# Swaps in a nanobody against an RTX toxin-activating lysine-acyltransferase

The target is the RTX toxin-activating lysine-acyltransferase from Rhodanobacteraceae.

Target sequence: MSDDNYYLQLGWAATAMMKSDLYCRYPVACLDLWIRPAIQLGQIRFFFDRAGGLRGYVTWAFLSAEGEHRLLNDPEVILHLSEWNEGNRLWLLDFVVLGEKPRRRIRETMHLFACVDKAKSLRRDADGRVRKVTVWKHRHFPAP

Starting nanobody binder, numbered sequentially: EVQLVESGGGLVQAGGSLRLSCVASGITVRDSNLAWYRQPPGNERDWVATINGGFTNYADSVKGRFTVSRDNAKNTLYLQMNSLEPEDTATYYCWDALNGIWGQGTLVTVSS

Structure prediction before any mutation:
């Protein structure tokens, strides 16, 4: 039943969030607001080490100009399910890496998007305001 | 140059069935995150179903009536639509969530 796979992924996301210094303080409702849409749409990828230990996850969306504007300017933005795929602006919405340097996982993530030139991510301050936007380009992560 | 080409739309009576196809090129359906969306006349595009690996999900409005599947040898995504209702009337689109690519759409009209 597809519900079992959904709850497995939700459990992985929750586990990664609990182990993250930043994400562990968010209300449990954030699983429904941020993670459920990603799982439903299949726009989530989990990271594992060689022993099968969970090392994090990434979620993404393809935003319209309007969706991008809301993401950048609303500290409490919640994207409606339909907004996740309204445009061609690739955003890494959540990027959690546990106990390792993130560059390897960014490389893995960029290689998922074979036909997309770049991705963006952001960091927010304690007030939820955007502190930094990072642009990730394929040419910065060449195949080994 | 990912391309997604939908087909199989048409006019069908309520209670009927249709199977939509989405033929992919430039990607491998087996390795992709693919979805079906639909856009009813005058309305926004709504998510219908997703297939990613062995994982499938459906919108509540179609659960139990629609089945998404794939044929890796033909590099094709399918949407089997049963027990169709007039509310299912829409243009149906295939979506590649890894590359951000839409198909051109195929029109399904369900008459009462």
């Amino acid at each position: 039943m597809s519900d079992d796979n959904y709850y497995l992924q939700l459990g992985w996301a929750a586990t990664a969030m609990m182990k993250s210094d930043l994400y562990c303080r968010y209300p449990v409702a954030c699983l429904d607001l941020w993670i459920r849409p990603a799982i439903q749409l299949g726009q989530i990828r989990f990271f594992f080490d060689r022993a099968g230990g969970l090392r994090g996850y990434v979620t993404w969306a393809f935003l319209s100009a309007e969706g991008e504007h809301r993401l950048l300017n609303d500290p409490e933005v919640i994207l409606h399910l339909s907004e996740w795929n309204e445009g061609n602006r690739l955003w890494l919405l959540d990027f959690v890496v546990l106990g390792e340097k993130p560059r390897r996982r960014i490389r893995e993530t960029m290689h998922l998007f074979a036909c997309v030139d770049k991705a963006k991510s952001l960091r927010r301050d304690a007030d939820g305001r955007v502190r930094k936007v990072t642009v990730w380009k394929h040419r910065h992560f060449p195949a080994p | 140059e990912v391309q997604l080409v939908e087909s199989g739309g048409g006019l069908v009576q309520a209670g009927g069935s249709l199977r939509l196809s989405c033929v992919a090129s430039g990607i491998t359906v087996r390795d992709s995150n693919l979805a079906w969306y639909r856009q009813p006349p005058g309305n926004e595009r709504d998510w219908v179903a997703t297939i990613n690996g062995g994982f499938t999900n459906y919108a509540d409005s179609v659960k139990g009536r629609f089945t998404v599947s794939r044929d890796n040898a033909k590099n094709t995504l399918y949407l089997q639509m049963n027990s169709l209702e007039p509310e299912d009337t829409a243009t149906y689109y295939c979506w590649d969530a890894l590359n951000g690519i839409w198909g051109q759409g195929t029109l399904v009209t369900v008459s009462s």

All structures and binding outcomes here are computed predictions, and none is measured.

## G54P and G100A

Problem. In the starting binder, which serves as the template, G54 in CDR2 grazes target N5, and G100 in CDR3 grazes target F62. Are G54P and G100A together expected to enhance or reduce affinity?

Solution. They are expected to enhance it, and this candidate becomes the template. P54 still only brushes target N5, but A100 rests against target F62. Elsewhere, binder E44 is no longer near the like-charged target E86, and binder W102 leaves target N85. A methyl group meeting an aromatic ring plausibly helps, though neither swap is tested alone.

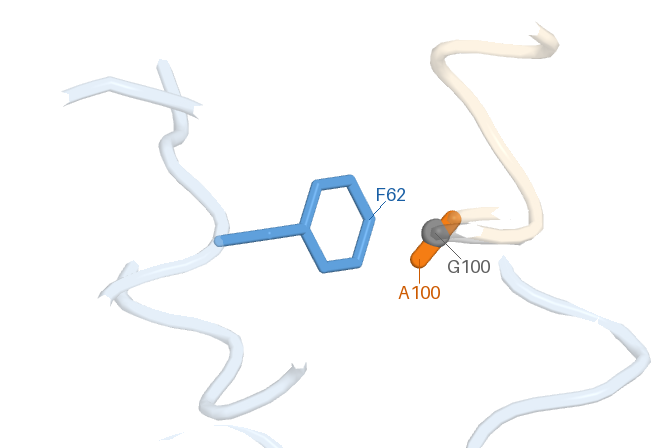
G100A beside target F62, with the old side chain gray, the new one orange and the target blue. In every panel, a dashed line is a polar contact in that particular model; a bond that most other predictions lack is treated as absent in the text.

## N52D and F55W

Problem. In CDR2, N52 lies against target G42, while F55 covers target helix residues N5, L8, Q9 and W12. Compare the N52D/F55W candidate with the template: which is predicted to bind more tightly?

Solution. The template is, so it stays. D52 forms a salt bridge with target R45, but W55 touches only target N5. The larger ring may fit the helix poorly, costing more than the charge pair returns.

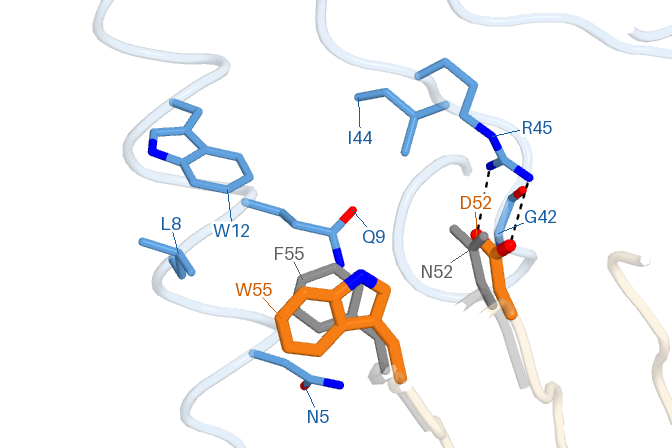
F55W and N52D with target N5, L8, Q9, W12, G42 and R45.

## F55H and W95N

Problem. Binder F55 lies along the target helix, and W95 in CDR3 contacts target F62 and N85. Is predicted binding lower or higher after F55H and W95N?

Solution. Far lower, and the template is kept. The candidate has no reliable modelled placement, so its contacts are unknown. Trading two large aromatic side chains for smaller, polar ones probably removes useful buried surface.

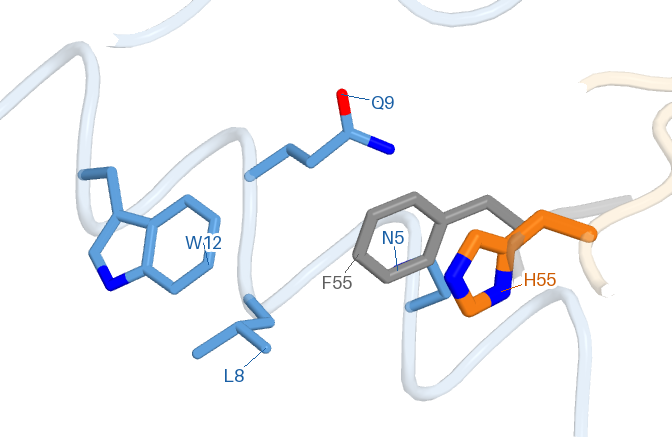
F55H with target N5, L8, Q9 and W12.

## F55S, A97W and L98Y

Problem. Binder F55 covers the target helix. In CDR3, A97 touches target Q43 and hydrogen-bonds through its backbone to target W60, while L98 meets target W60 and F113. Are F55S, A97W and L98Y expected to enhance or reduce affinity?

Solution. They are expected to reduce it greatly, and none is kept. No trustworthy bound arrangement emerges. Tryptophan may be too bulky for the space alanine occupies, but any of the swaps could contribute.

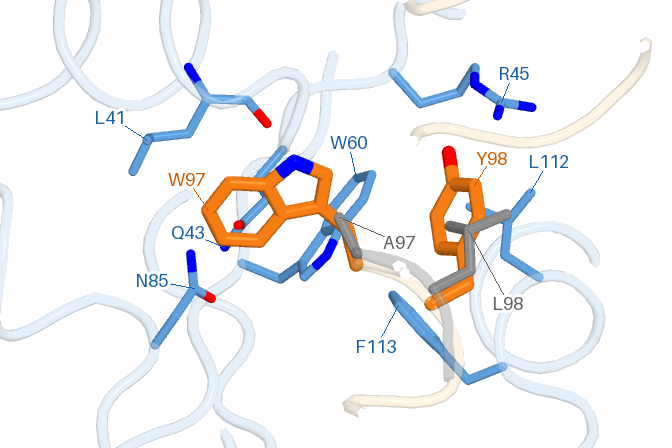
A97W and L98Y, laid onto the template's pose, with target Q43, W60 and F113.

## F55S and L98F

Problem. Binder F55 spans target N5, L8, Q9 and W12, and binder L98 sits against target W60 and F113. Between the F55S/L98F candidate and the template, which has the tighter predicted binding?

Solution. The template does, and it remains. F98 adds target L112 to leucine's partners. S55 touches target N5 and hydrogen-bonds to target Q9, but gives up target L8 and W12. That lost hydrophobic contact may outweigh any gain in CDR3.

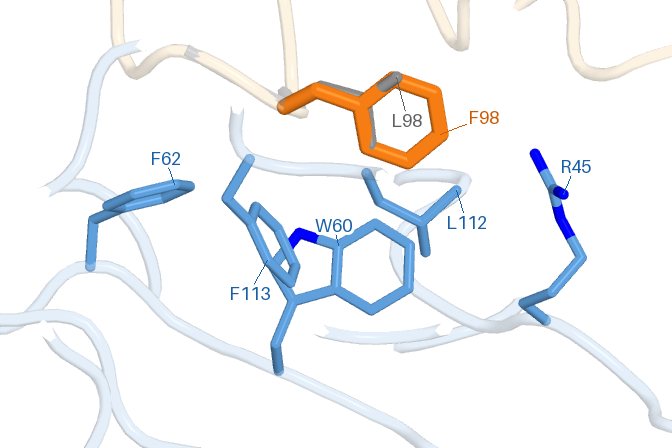
L98F with target W60, L112 and F113.

## N33S and L98F

Problem. N33 in CDR1 touches target G42 and hydrogen-bonds to its backbone and to target R45. Binder L98 meets target W60 and F113. Is computed binding lower or higher after N33S and L98F?

Solution. Higher, and both swaps enter the template. S33 keeps just the bond to target G42, while F98 again reaches target W60, L112 and F113. Phenylalanine seems to fill this hydrophobic patch better, which casts suspicion on F55S in the previous candidate, although N33S may also help here.

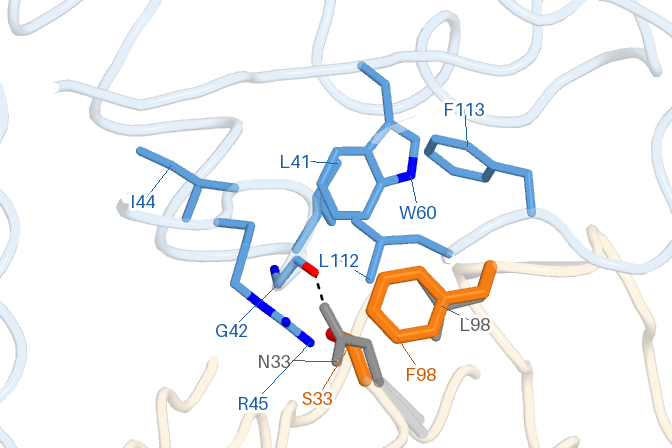
L98F and N33S with target G42, R45, W60, L112 and F113.

## S33T and F98W

Problem. Binder S33 hydrogen-bonds to the backbone of target G42, and binder F98 occupies the hydrophobic patch. Are S33T and F98W expected to enhance or reduce affinity?

Solution. A large reduction is expected, so the template stands. T33 touches target G42 without the hydrogen bond. W98 keeps the patch and adds target R45. The missing bond or crowding by the larger side chains could be responsible; touching more residues need not mean fitting better.

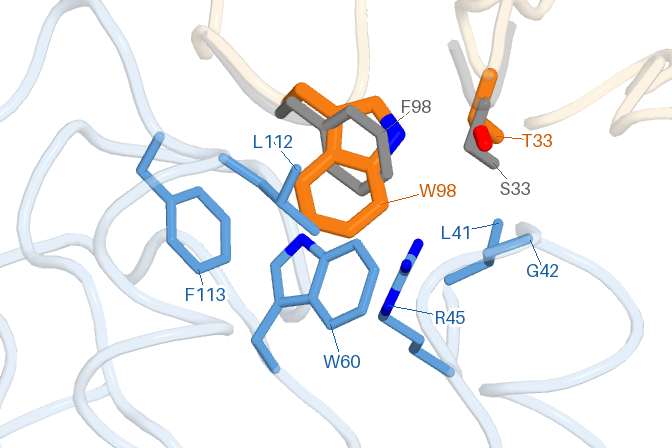
F98W and S33T with target G42, R45, W60, L112 and F113.

## A97F and A100M

Problem. Binder A97 touches target Q43 and bonds through its backbone to target W60, while binder A100 meets target F62. Compare the A97F/A100M candidate with the template: which is modelled as the tighter binder?

Solution. The template, by a wide margin, and it is retained. The candidate cannot be placed on the target with confidence. As with A97W, added bulk may keep CDR3 from settling close enough to make its backbone bond.

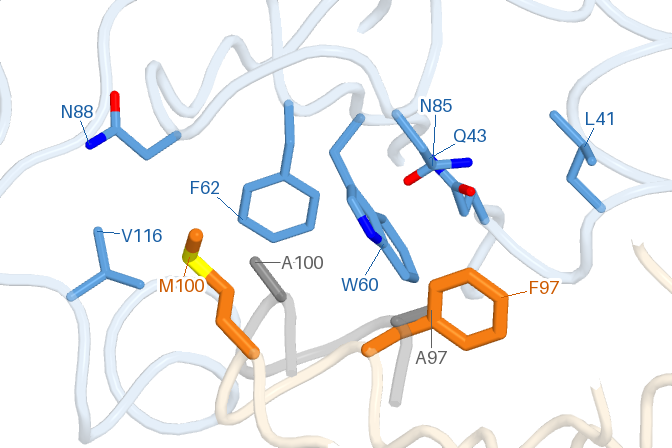
A97F and A100M with target Q43, W60 and F62.

## R30S, G53D and F55L

Problem. R30 in CDR1 and G53 in CDR2 have no lasting target contact, whereas binder F55 covers the target helix. Is predicted binding lower or higher after R30S, G53D and F55L?

Solution. Much lower, leaving the template unchanged. S30 and D53 also find no steady partner. L55 keeps target N5 and Q9 but loses target L8 and W12, and binder K63 loses its salt bridge to target D3. Thinner packing may matter, or aspartate may disturb a loop shape that glycine allows.

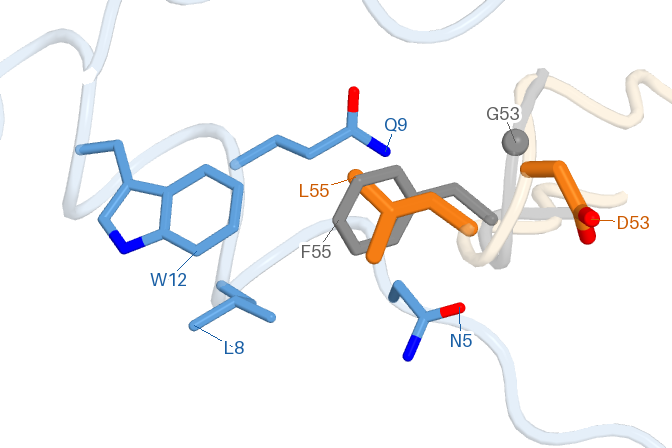
F55L and G53D with target N5, L8, Q9 and W12.

## F55W and Y58R

Problem. Binder F55 rests on the target helix, and Y58 in CDR2 skims target S2. Are F55W and Y58R expected to enhance or reduce affinity?

Solution. They are expected to reduce it, and both are dropped. W55 hydrogen-bonds to target N5 and touches target N5, Q9 and W12, but misses target L8. R58 lies against target M1. Both candidates carrying W55 fall behind, suggesting an awkward fit, though each includes another swap.

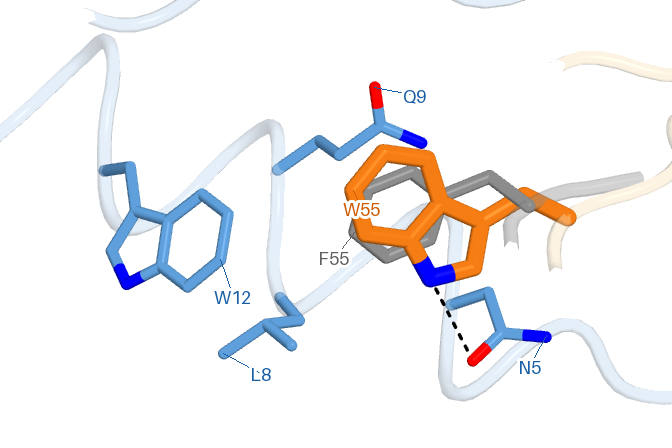
F55W with target N5, L8, Q9 and W12.

## F55I and N99K

Problem. Binder F55 covers the target helix, while N99 in CDR3 touches target C115 and hydrogen-bonds to its backbone. Which is predicted to bind more tightly, the F55I/N99K candidate or the template?

Solution. The template, by far, so it carries on. I55 reaches only target N5 and Q9, and K99 touches target C115 without the hydrogen bond. Both losses plausibly count: long, flexible lysine is a poor substitute for a short amide positioned beside a backbone.

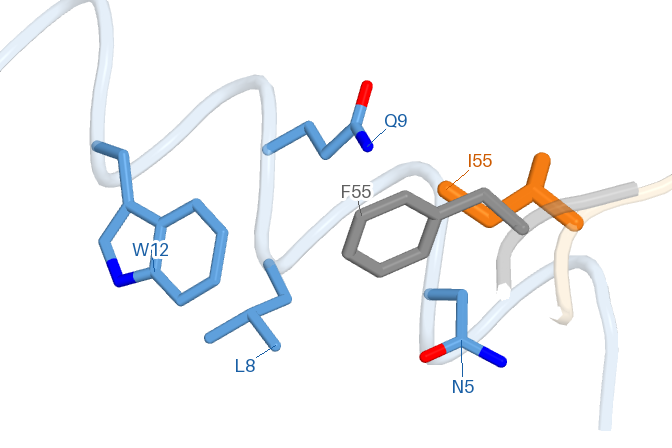
F55I with target N5, L8, Q9 and W12.

## R30S, P54G and F55L

Problem. Binder R30 has no steady partner, P54 grazes target N5, and binder F55 spans target N5, L8, Q9 and W12. Is computed binding lower or higher after R30S, P54G and F55L?

Solution. Higher, and this candidate becomes the template. S30 stays free, G54 grazes target N5, and L55 meets target N5, Q9 and W12. Binder T56 gains hydrogen bonds to the backbone of target D3 and to target N5, including a backbone-to-backbone link. Binder N57 leaves target Q40, and binder K63 loses its bridge to target D3.

R30S and F55L fare badly alongside D53 and P54, so their context matters. Glycines at both positions may let CDR2 settle against the start of the target helix.

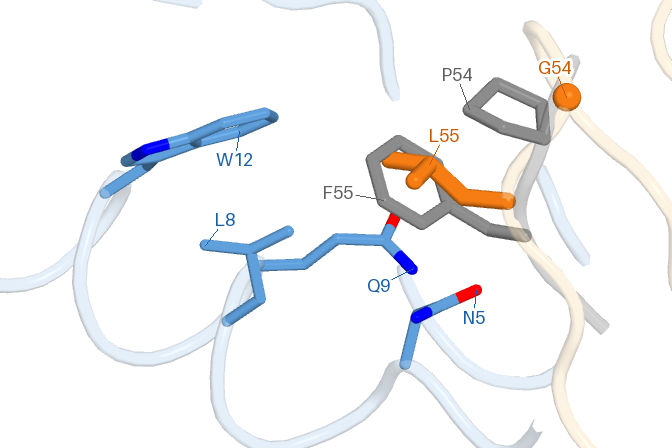
F55L and P54G with target N5, L8, Q9 and W12.

## G54D, N57G and F98N

Problem. Binder G54 brushes target N5, N57 in CDR2 now hydrogen-bonds to target Q9, and binder F98 fills the hydrophobic patch. Are G54D, N57G and F98N expected to enhance or reduce affinity?

Solution. They are expected to reduce it sharply, and the template holds. No dependable complex is predicted. A small amide probably suits the patch poorly, and the CDR2 swaps may add to the damage.

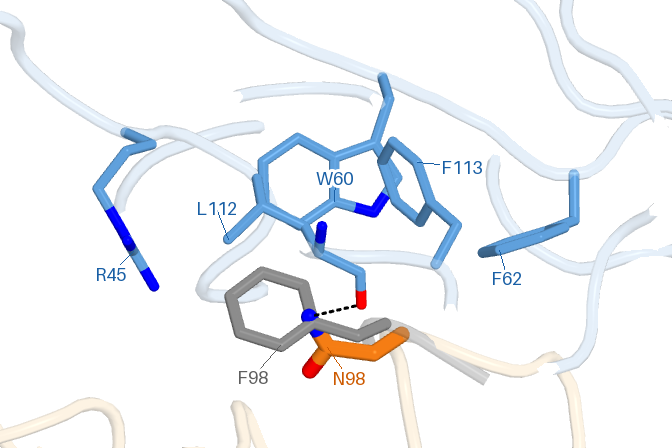
F98N with target W60, L112 and F113.

## S32A and A100G

Problem. S32 in CDR1 makes no persistent target contact, and binder A100 rests on target F62. Compare the S32A/A100G candidate with the template: which is predicted to bind more tightly?

Solution. The template is, and it stays. A32 likewise has no partner, while G100 scarcely reaches target F62. Together with the first candidate, this suggests that the methyl group at position 100 is useful, though an indirect effect of S32A remains possible.

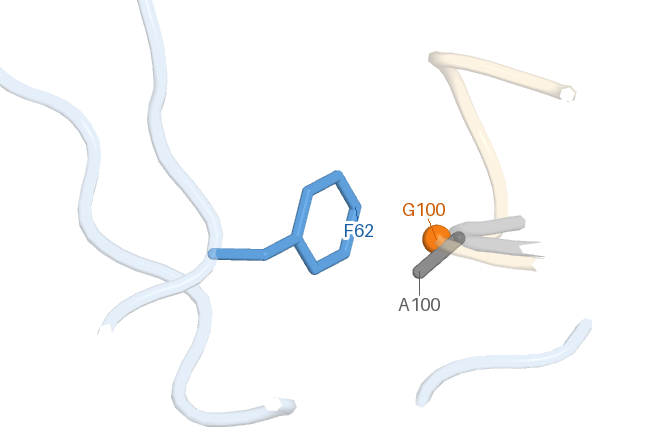
A100G beside target F62.

## D31G, N52K and N99S

Problem. D31 in CDR1 grazes target R45. Binder N52 touches target G42 and bonds to the backbone of target I44, while binder N99 bonds to that of target C115. Is predicted binding lower or higher after D31G, N52K and N99S?

Solution. Far lower, so none is adopted. G31 has no steady contact, K52 preserves asparagine's contacts, and S99 touches target C115 without the bond. Binder L55 loses target Q9 and W12, binder W47 loses its bond to target Q40, and binder E44 nears the like-charged target E86. New packing on target Q40 and Q43 apparently cannot offset what looks like a shifted interface.

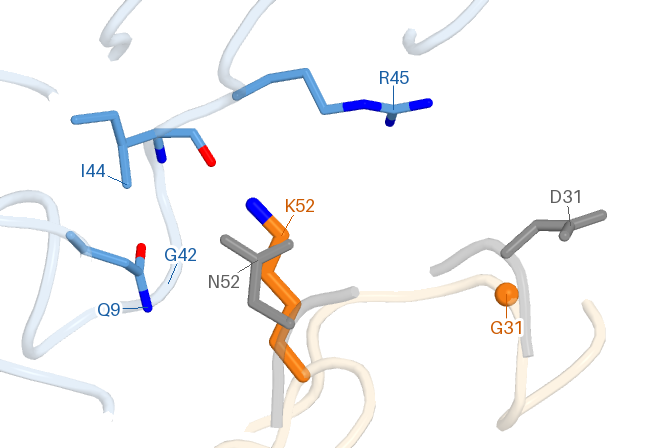
N52K and D31G with target G42, I44 and R45.

## L55Y and F98V

Problem. Binder L55 meets target N5, Q9 and W12, and binder F98 meets target W60, L112 and F113. Are L55Y and F98V expected to enhance or reduce affinity?

Solution. A large reduction is expected, and the template is kept. Y55 adds target L8, but V98 retains only target L112. Hydrogen bonds appear to target R45 and I39, while binder W47 and T56 lose theirs to the target backbone. Valine is probably too short for the patch, and tyrosine may displace CDR2.

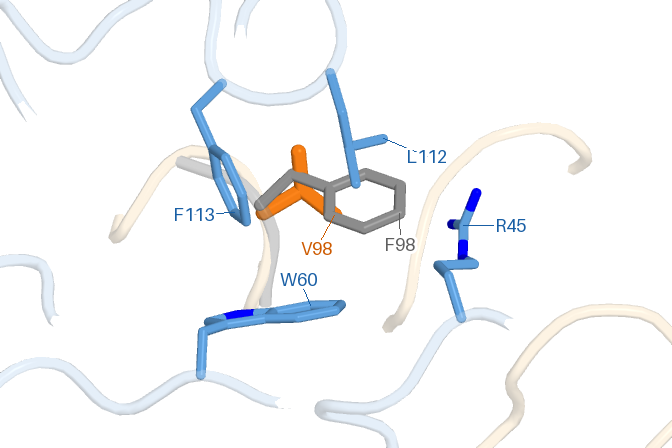
F98V with target W60, L112 and F113.

## What this target wants from a binder

The best design overall comes from the R30S/P54G/F55L candidate. It differs from the start by R30S, N33S, F55L, L98F and G100A, and is predicted to bind far better, with a confidently modelled interface.

Final sequence: EVQLVESGGGLVQAGGSLRLSCVASGITVSDSSLAWYRQPPGNERDWVATINGGLTNYADSVKGRFTVSRDNAKNTLYLQMNSLEPEDTATYYCWDAFNAIWGQGTLVTVSS

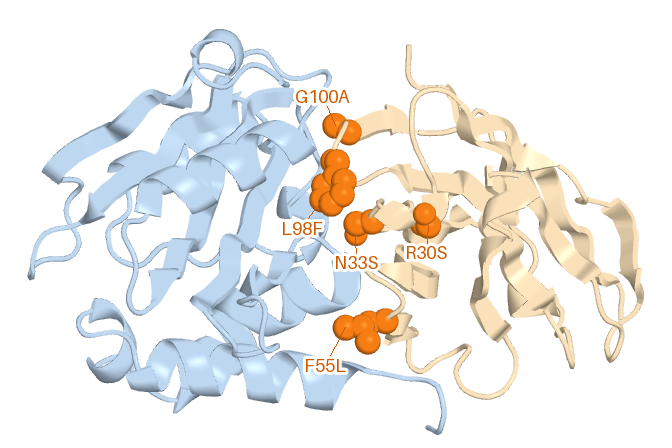
The final complex, with the target pale blue, the binder pale orange and side chains that differ from the start as orange spheres.

In CDR3, the predictions favor phenylalanine at 98 against target W60, L112 and F113, small alanines at 97 and 100, and asparagine at 99 to bond with the backbone of target C115. Binder W95 and framework Y37 hold target N85.

Along target Q40 to I44, they favor hydrogen bonds to the backbone, supplied by binder S33, W47, T50 and N52. At the target's first helix, they favor leucine at binder position 55 when glycines precede it, with binder T56 bonding to target D3 and N5, and binder Y58 and K63 engaging target D4.

The predictions disfavor bulk at binder position 97, small, polar or oversized replacements at 98, and swaps that sacrifice hydrogen bonds to the target backbone. Because every candidate combines swaps, these preferences for single positions remain inferences.